Side-chain replacements in a minibinder against a Bacillus universal stress protein

The binder covers a largely nonpolar surface of a Bacillus universal stress protein, made up of the target's C-terminal strand, its N-terminal segment and parts of the neighboring helices and loops. All structures and effects described here are predictions from a model, and none has been checked by experiment.

Target sequence: MINKFSKVLVAYDGSDLSKKAVEYAKNLVQNDEKAELEVVTVMTVSTFIGAYEAYSFMEMRKVAEAAANTRVREGKQLLEGIPNKTGVQILEGDPAMQIIQYAEEKNFDVIVMGSRGLGKVREFFLGSVSHNVVQMAKCPVFIIK

Starting sequence of the 63-residue binder: MDEDDDDFEINFVFIVDDDDPKSAKAKLQVKRKKGGKIIESEFEEDVTFEEAIEIINEFLALR

Predicted complex (target, then binder):
Amino acid sequence: MINKFSKVLVAYDGSDLSKKAVEYAKNLVQNDEKAELEVVTVMTVSTFIGAYEAYSFMEMRKVAEAAANTRVREGKQLLEGIPNKTGVQILEGDPAMQIIQYAEEKNFDVIVMGSRGLGKVREFFLGSVSHNVVQMAKCPVFIIK
Amino acid sequence: MDEDDDDFEINFVFIVDDDDPKSAKAKLQVKRKKGGKIIESEFEEDVTFEEAIEIINEFLALR
Repeated sequence: MINKFSKVLVAYDGSDLSKKAVEYAKNLVQNDEKAELEVVTVMTVSTFIGAYEAYSFMEMRKVAEAAANTRVREGKQLLEGIPNKTGVQILEGDPAMQIIQYAEEKNFDVIVMGSRGLGKVREFFLGSVSHNVVQMAKCPVFIIK
Repeated sequence: MDEDDDDFEINFVFIVDDDDPKSAKAKLQVKRKKGGKIIESEFEEDVTFEEAIEIINEFLALR
């Protein structure tokens, strides 16, 4: 008998829809304890204009790291209650590209994510991250709305 | 123009709009891709949770 999913990736940014996405992903793996479920959160700190104000950059990075660590703690709590191998990973960079690249590099079979994240423009069904993941991912994608 | 232009993939997007994953129905969109971009959506249909799992299992078996 072939396992249904071996590796499921969930994108988490702290939004209500991303929390719903984690819960949906737990349900996807519930029938196969050998399946693995990873939550990823992406830390973004802009360095486009360089580091000519290095002190301000270091402070912005500290804030971003603290927020990412909060999302890691939240992700670990959300993953409780299943026997599967689980993990939470921080990625750094453009959220969509990091999610897509990580899924390919680690051979994830499915991506699960919310349709929108924090601070979304409500006139769009998909936020920019989920839109780009849908466009570019090489594995099936669940979009939670 | 190089060696990567003729690659073709089919991918699946499931849009879920319910509170209970097991009772949820998803809207399945089948995506045809070339060169890493979606070139068309072939289908849009309602599927159950169990049907989505079966579709993904068949997709994975082809990899």

The binder's first strand pairs with the target's backbone at Val141, Ile143 and Lys145, while its second helix lies across the target's Phe5, Val110, Pro140 and Phe142. Each step makes one or more replacements in the parent, the best design up to that point, and is judged against it. Replaced residues always belong to the binder.

Step 1. Asn57Phe replaces a small amide in the second helix that rests against the target's Lys4. The calculation strongly disfavors it, and the starting design remains the parent. No reliable binding mode is found. A bulky, nonpolar ring may be poorly suited to this polar stretch near the target's N-terminus.

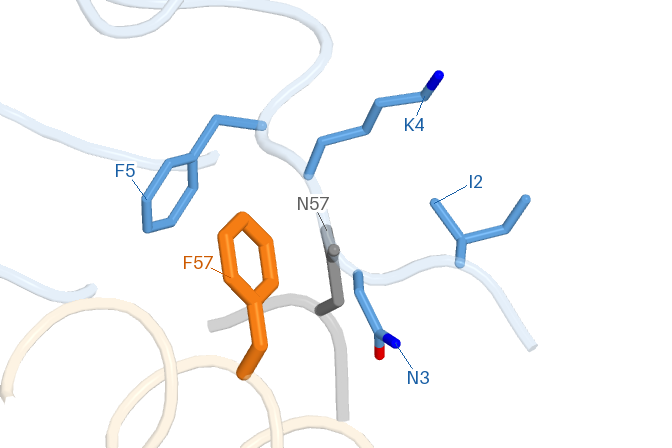
Asn57Phe beside target Ile2, Asn3, Lys4 and Phe5, with the old side chain in gray, the new one in orange and target residues in blue. Dashes in these pictures mark polar contacts in a single prediction; a bond that most other predictions lack is treated as absent in the text.

Step 2. Asn57Phe, at the contact with target Lys4, is combined with Lys33Ala, a second-strand position without a persistent target contact. The modelled interaction gets much weaker, and the pair is dropped. The binder again cannot be placed with confidence. Removing the lysine side chain does not rescue Phe57, and its own effect cannot be read here.

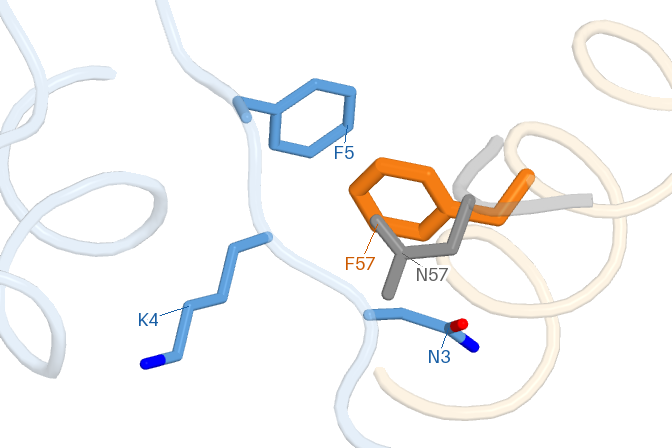
Asn57Phe with target Asn3, Lys4 and Phe5.

Step 3. Phe14Trp, Pro21Met and Ile38Val are made together. Phe14 forms backbone hydrogen bonds with target Val141 and Ile143 and leans on Phe142, Pro21 lies against target Tyr24, and Ile38 in the third strand has no lasting contact. The set is predicted to destabilize the complex greatly and is discarded. No dependable structure of the complex emerges. A larger ring could crowd the strand pairing, and losing proline could loosen its loop, but the effects are not separable.

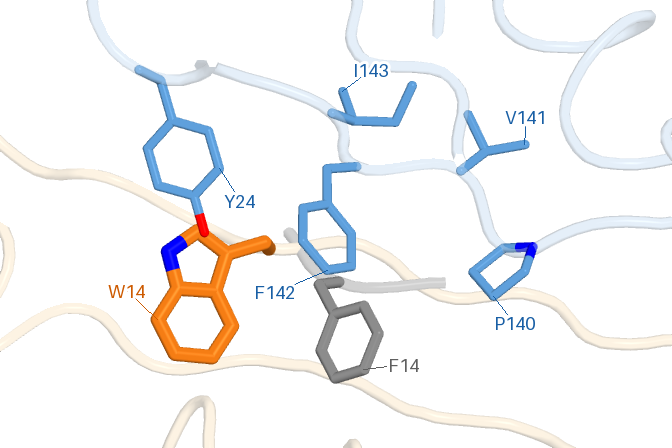
Phe14Trp with target Tyr24 and Pro140 through Ile143.

Step 4. Phe14Trp, at the center of the paired strand, is accompanied by Ile15Val, where the isoleucine touches target Phe125 and Lys145. This combination is heavily disfavored by the calculation, so the parent stands. The binder's position is left uncertain. Tryptophan is shared with step 3, which suggests that it fits poorly beside target Phe142, although it is never tried alone.

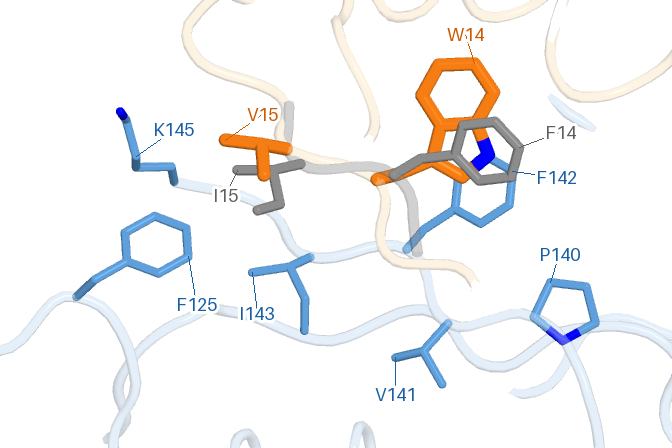
Phe14Trp and Ile15Val with target Phe125, Pro140 through Ile143, and Lys145.

Step 5. Val13Ala, Ile15Arg and Ile56His alter nonpolar contacts on both the strand and the helix. Val13 meets target Val134, Ile15 meets Phe125 and Lys145, and Ile56 sits among Phe5, Val110, Pro140 and Phe142. The modelled interaction becomes far weaker, and none of the replacements is kept. There is no trustworthy arrangement to inspect. Plausible costs include lost nonpolar surface, a positive charge near target Lys145 and a polar ring in a hydrophobic patch.

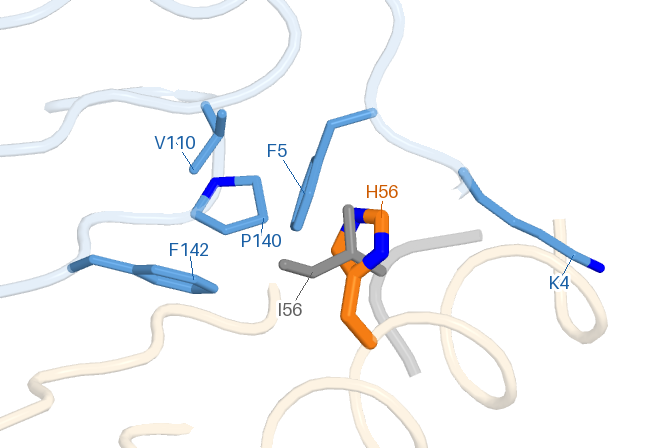
Ile56His with target Lys4, Phe5, Val110, Pro140 and Phe142.

Step 6. The replacements are Glu9Arg, Phe12Val and Asn57Leu. Glu9 only grazes target Lys138, Phe12 makes a backbone hydrogen bond with Val141, and Asn57 adjoins Lys4. A large destabilization of the complex is predicted, and the parent is unchanged. The model settles on no clear binding mode. The charge reversal near a target lysine, the lost aromatic ring and the lost amide could each contribute.

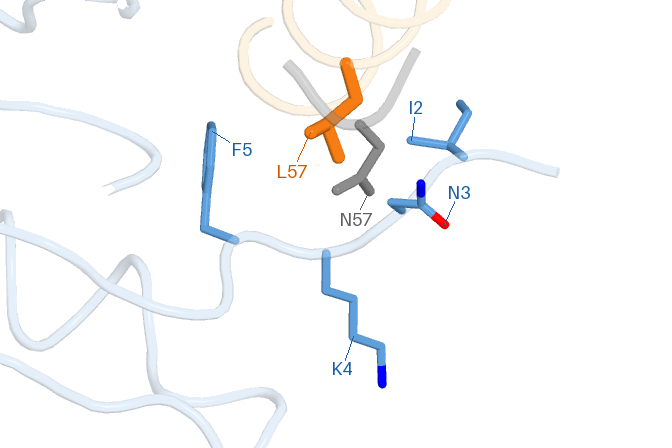
Asn57Leu with target Ile2 through Phe5.

Step 7. Phe12Val is made alone, at the position whose backbone pairs with target Val141. It is strongly disfavored by the calculation and is not retained. The complex cannot be modelled reliably, so this replacement would suffice to account for step 6. The contacts do not explain the loss, since valine can make the same backbone bond. The aromatic ring may instead support the binder's own fold.

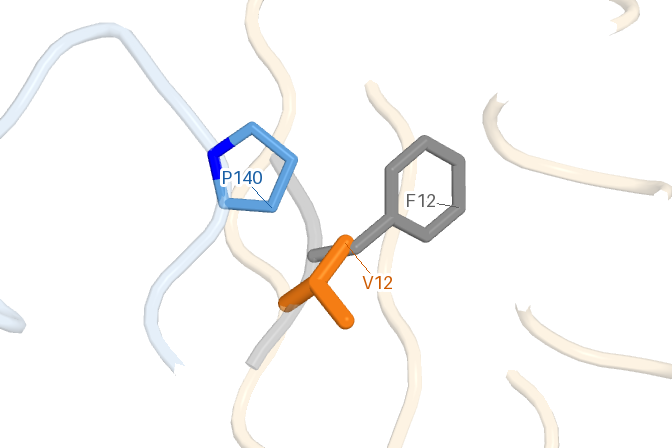
Phe12Val near target Pro140.

Step 8. Ile38Val shortens a third-strand side chain that has no consistent contact with the target. The replacement is predicted to stabilize the complex, and this design becomes the parent. Val38 now rests against target Gln135 and forms a backbone hydrogen bond with it. Valine keeps the β-branching that suits a strand, and its smaller size may allow a closer approach. The loss in step 3 therefore probably comes from the other replacements made there.

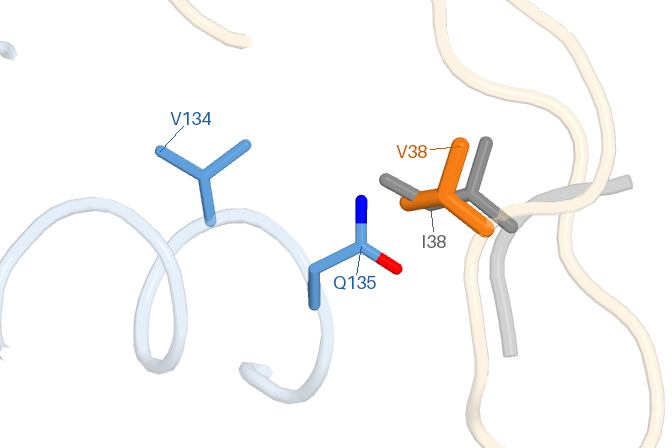
Ile38Val with target Val134 and Gln135.

Step 9. Asn11Ser, Val38Leu and Phe49Tyr are introduced together. Asn11 hydrogen-bonds to the backbone of target Ala137 and Cys139, Val38 engages Gln135, and Phe49 in the second helix lies against Tyr24, Asn27 and Leu28. The modelled interaction weakens sharply, and the set is rejected. Ser11 only brushes target Ala137, Leu38 hardly reaches Gln135, and Tyr49 keeps Tyr24 and Leu28. Binder Lys31 gains a hydrogen bond to the backbone of target Val134, but binder Ile15, Asp19 and Ile56 lose contacts with target Ile143, Lys20 and Val110, respectively. Serine may be too short to stand in for the amide, and leucine may sit less well than valine.

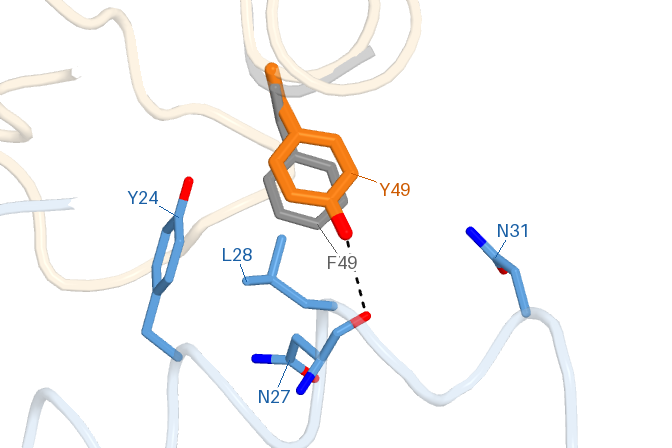
Phe49Tyr with target Tyr24, Asn27, Leu28 and Asn31.

Step 10. Phe12Tyr adds a hydroxyl to the residue paired with target Val141, and Ile56Val trims the side chain that contacts target Phe5, Val110, Pro140 and Phe142. The calculation favors the pair, and both are carried forward. Tyr12 keeps the backbone bond, and Val56 keeps its neighbors except Val110. Binder Asp18 takes over the salt bridge to target Lys20 from Asp19 and forms a backbone bond with Lys145. Preserving aromatic character at 12 and nonpolar character at 56 may permit this small adjustment, but neither replacement can be credited alone.

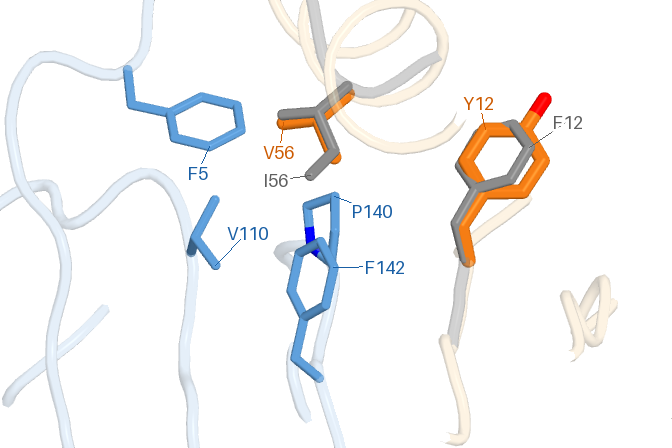
Ile56Val and Phe12Tyr, shown with target Phe5, Val110, Pro140 and Phe142.

Step 11. Asp17Trp places a large aromatic group in the loop after the first strand, where the aspartate makes only slight contact with target Lys145. It is predicted to destabilize the complex and is left behind. Trp17 engages Lys145 no better. Binder Asp18 loses its interactions with target Lys20 and Lys145, while Asp19 regains the salt bridge and binder Asp18 and Ala24 pick up contacts with target Tyr24. The ring appears to rearrange the loop without finding a partner of its own.

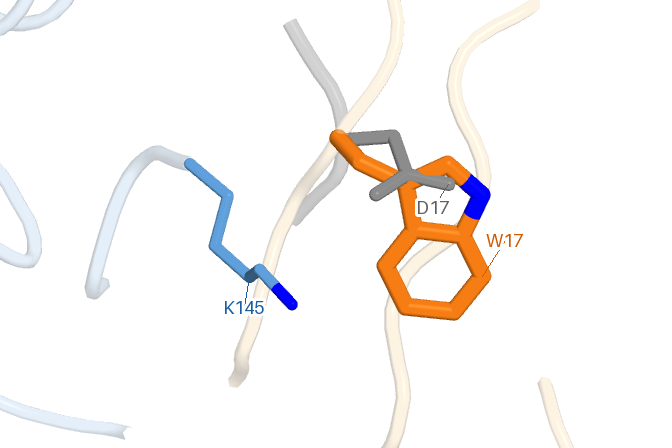
Asp17Trp beside target Lys145.

Step 12. Ile15Val, Val16Leu and Ala52Leu exchange one aliphatic side chain for another. Ile15 contacts target Phe125, Ile143 and Lys145, and Ala52 faces Phe142. Val16 touches target Tyr24 and Ile144 and pairs through its backbone with Ile143 and Lys145. The modelled interaction gets far weaker, and the parent is retained. No well-defined complex results. Positions 16 and 52 may lack room for leucine, though the shortening at 15 could also matter.

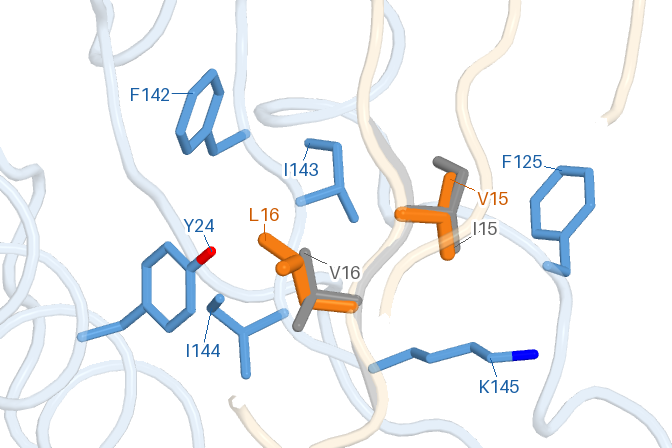
Val16Leu and Ile15Val with target Tyr24, Phe125 and Phe142 through Lys145.

Step 13. Asn11Asp changes the residue that hydrogen-bonds to the backbone of target Ala137 and Cys139, and Lys22Arg changes a loop residue that skims target Asn27 and Gln30. The pair is strongly disfavored by the calculation and is not adopted. The binder's placement becomes unreliable. Aspartate, unlike asparagine, cannot donate a side-chain hydrogen bond to a backbone carbonyl. That is a likely cause and agrees with step 9, but position 11 is never varied alone.

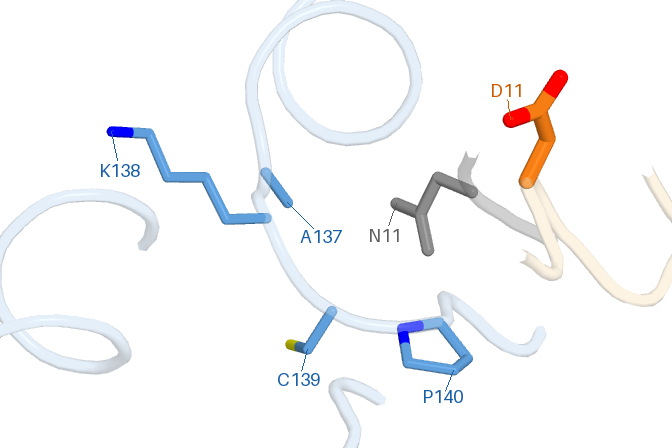
Asn11Asp with target Ala137 through Pro140.

Step 14. Asp17Gln, Ile53Met and Asn57Gln each lengthen a side chain. Asp17 is in marginal contact with target Lys145, Ile53 lies against Phe5 and Leu28, and Asn57 against Asn3 and Lys4. Together they are predicted to destabilize the complex severely, and the parent stays. No convincing binding mode remains. Longer, more flexible side chains may fit poorly where the helix meets the target's N-terminal segment, though no single culprit can be identified.

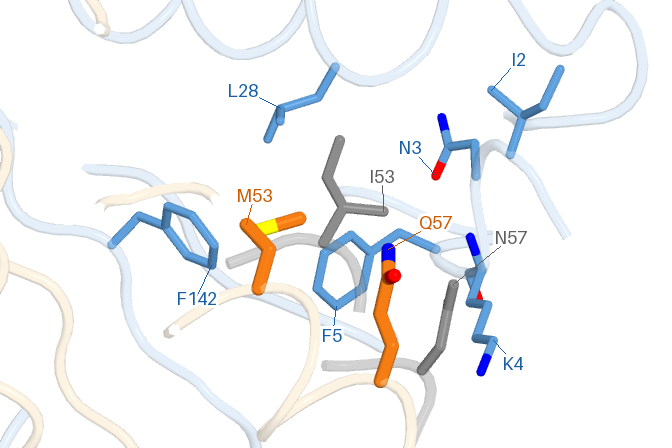
Asn57Gln and Ile53Met with target Ile2 through Phe5, Leu28 and Phe142.

Step 15. Lys31Leu, Phe49Leu and Ile53Leu introduce leucine in the second strand and second helix. Lys31 scarcely reaches target Val134, Phe49 contacts Tyr24, Asn27 and Leu28, and Ile53 contacts Phe5 and Leu28. The modelled interaction gets stronger, and all three enter the parent. Leu31 settles against target Val134, Leu53 meets Met1 and Phe5, and Leu49 keeps only light contact with Tyr24 and Leu28. Binder Lys33 gains a hydrogen bond to the backbone of target Gln135, while Val38 loses its own and Ile15 leaves target Ile143. Better nonpolar matching at Val134 and Met1 may outweigh these losses, although individual contributions are unresolved.

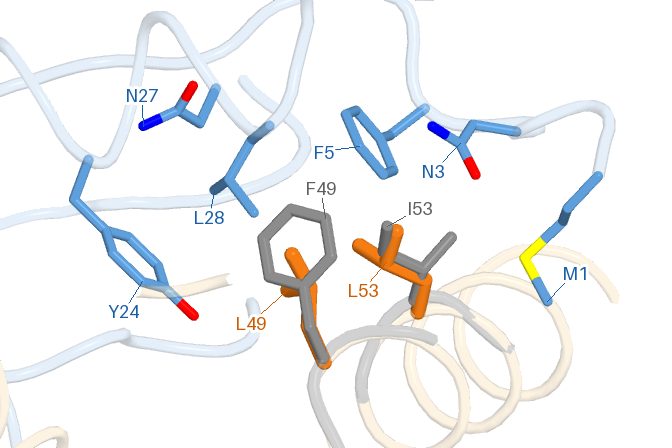
Ile53Leu and Phe49Leu with target Met1, Asn3, Phe5, Tyr24, Asn27 and Leu28.

Step 16. Asp18Glu extends an acidic loop residue that, in the current parent, only grazes target Lys145. The calculation is essentially indifferent, and Asp18 is kept. Glu18 touches target Leu17, Lys20 and Lys145, with a salt bridge to Lys20 and a backbone bond to Lys145. These additions bring no predicted gain, perhaps because an exposed ion pair must compete with water and restrain a flexible loop.

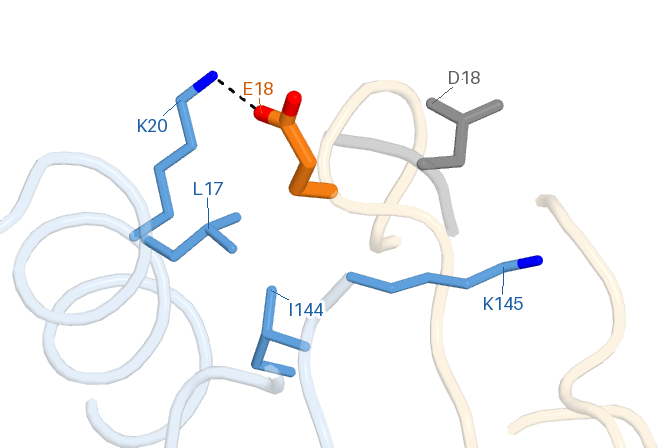
Asp18Glu with target Leu17, Lys20, Ile144 and Lys145.

Step 17. Thr48Pro alters a loop residue just before the second helix with no regular target contact, and Phe59Met replaces a ring that lies against target Cys139 and Pro140. The pair is heavily disfavored by the calculation and is set aside. Neither new residue holds a contact with the target. Binder Ala52 also leaves target Phe142, and Asn57 loses its contact with Asn3 and its hydrogen bond to the Lys4 backbone. The helix seems to shift, whether through loss of the ring or proline's constraint on the backbone.

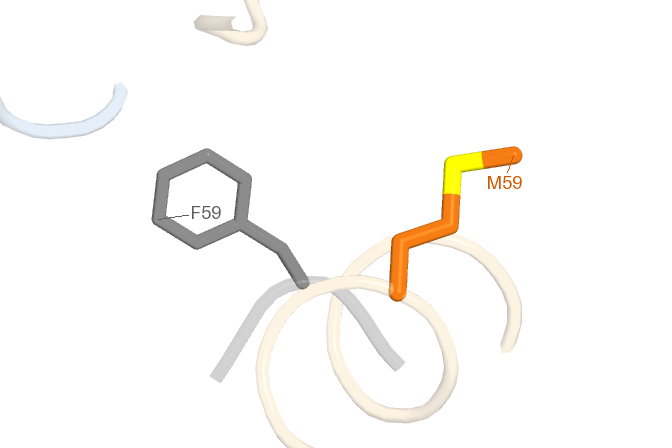
Phe59Met, with the parent superimposed on the variant's pose and no target residue near enough to draw.

Step 18. Phe14Asn replaces the strand residue that pairs with target Val141 and Ile143 and covers Phe142, while Glu50Ala shortens a helix residue touching target Met1. The complex is predicted to be much less stable, and neither replacement is kept. The model gives no credible binding mode. Asparagine is polar and a poor strand former, so position 14 is the likelier cause. Alongside the tryptophan variants, this suggests that both size and hydrophobicity matter there.

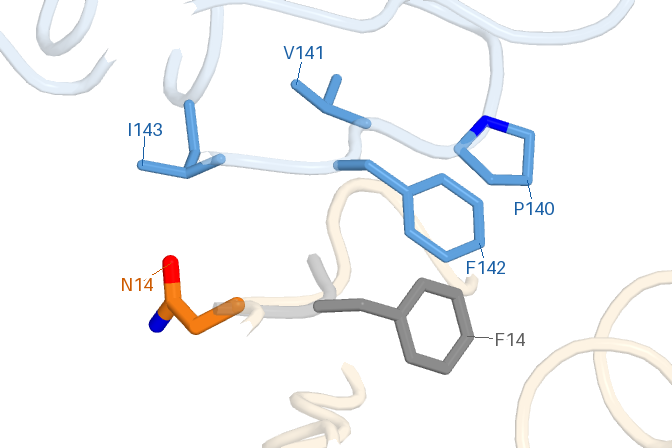
Phe14Asn, with the variant superimposed on the parent's pose, beside target Pro140 through Ile143.

Step 19. Glu45Val exchanges a charged loop residue with no sustained target contact for a nonpolar one. The modelled interaction gets much weaker, and the parent is unchanged. Val45 does not engage the target either, so the contacts offer no explanation. An effect on the loop's conformation is possible.

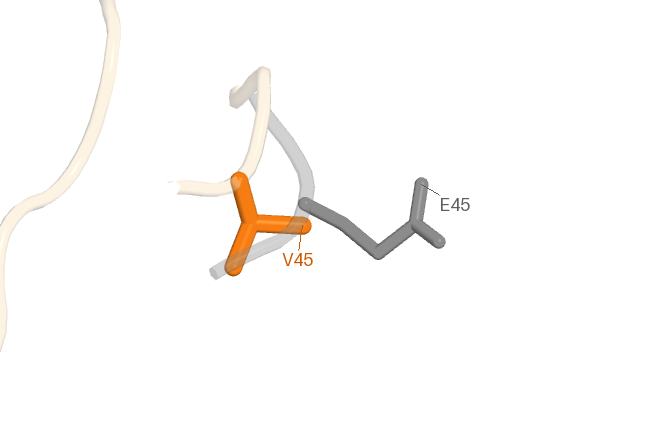
Glu45Val, with no target residue near enough to draw.

The best design overall comes from step 15 and carries Phe12Tyr, Lys31Leu, Ile38Val, Phe49Leu, Ile53Leu and Ile56Val. The calculation favors it over the starting design by a wide margin and models its interface with confidence.

Final binder sequence: MDEDDDDFEINYVFIVDDDDPKSAKAKLQVLRKKGGKVIESEFEEDVTLEEALEIVNEFLALR

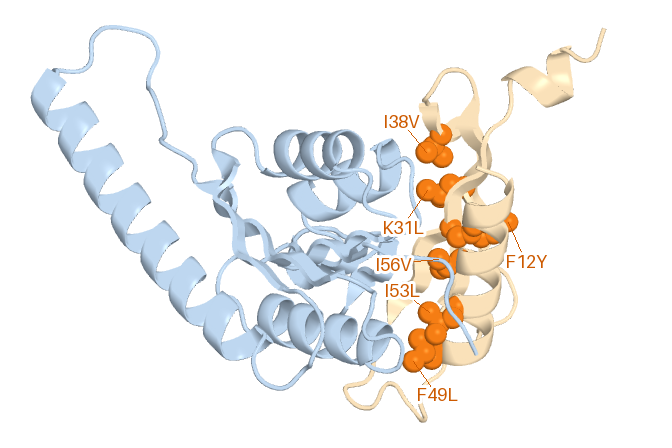
The whole final complex, with the target in pale blue, the binder in pale orange and side chains that differ from the start as orange spheres.

Against this target, the predictions favor a binder strand that pairs with target Val141, Ile143 and Lys145. On that strand they favor an aromatic residue at 12, phenylalanine at 14 over target Phe142, and β-branched nonpolar residues at 13, 15 and 16. Asn11 supplies an amide for the backbone of target Ala137 and Cys139. On the neighboring strands, Leu31 and Val38 suit target Val134 and Gln135, while Lys33 bonds to the target backbone and Phe43 meets target Phe124.

Along the helix, the favored design presents compact aliphatic side chains, Ala52, Leu53, Val56 and Leu60, to the surface around target Phe5 and Phe142. Phe59 covers target Cys139 and Pro140, and Asn57 hydrogen-bonds to the backbone of target Lys4.

The predictions argue against valine at 12, tryptophan at 17, valine at 45 and phenylalanine at 57, each tried alone. With less certainty, because other replacements accompany them, they argue against changing Asn11, Phe14 or Phe59, enlarging positions 16 and 52, and putting polar groups at 15 and 56. An added salt bridge at the edge of the site brings no computed benefit, and the favored changes are mostly modest adjustments of nonpolar shape that leave the strand pairing intact.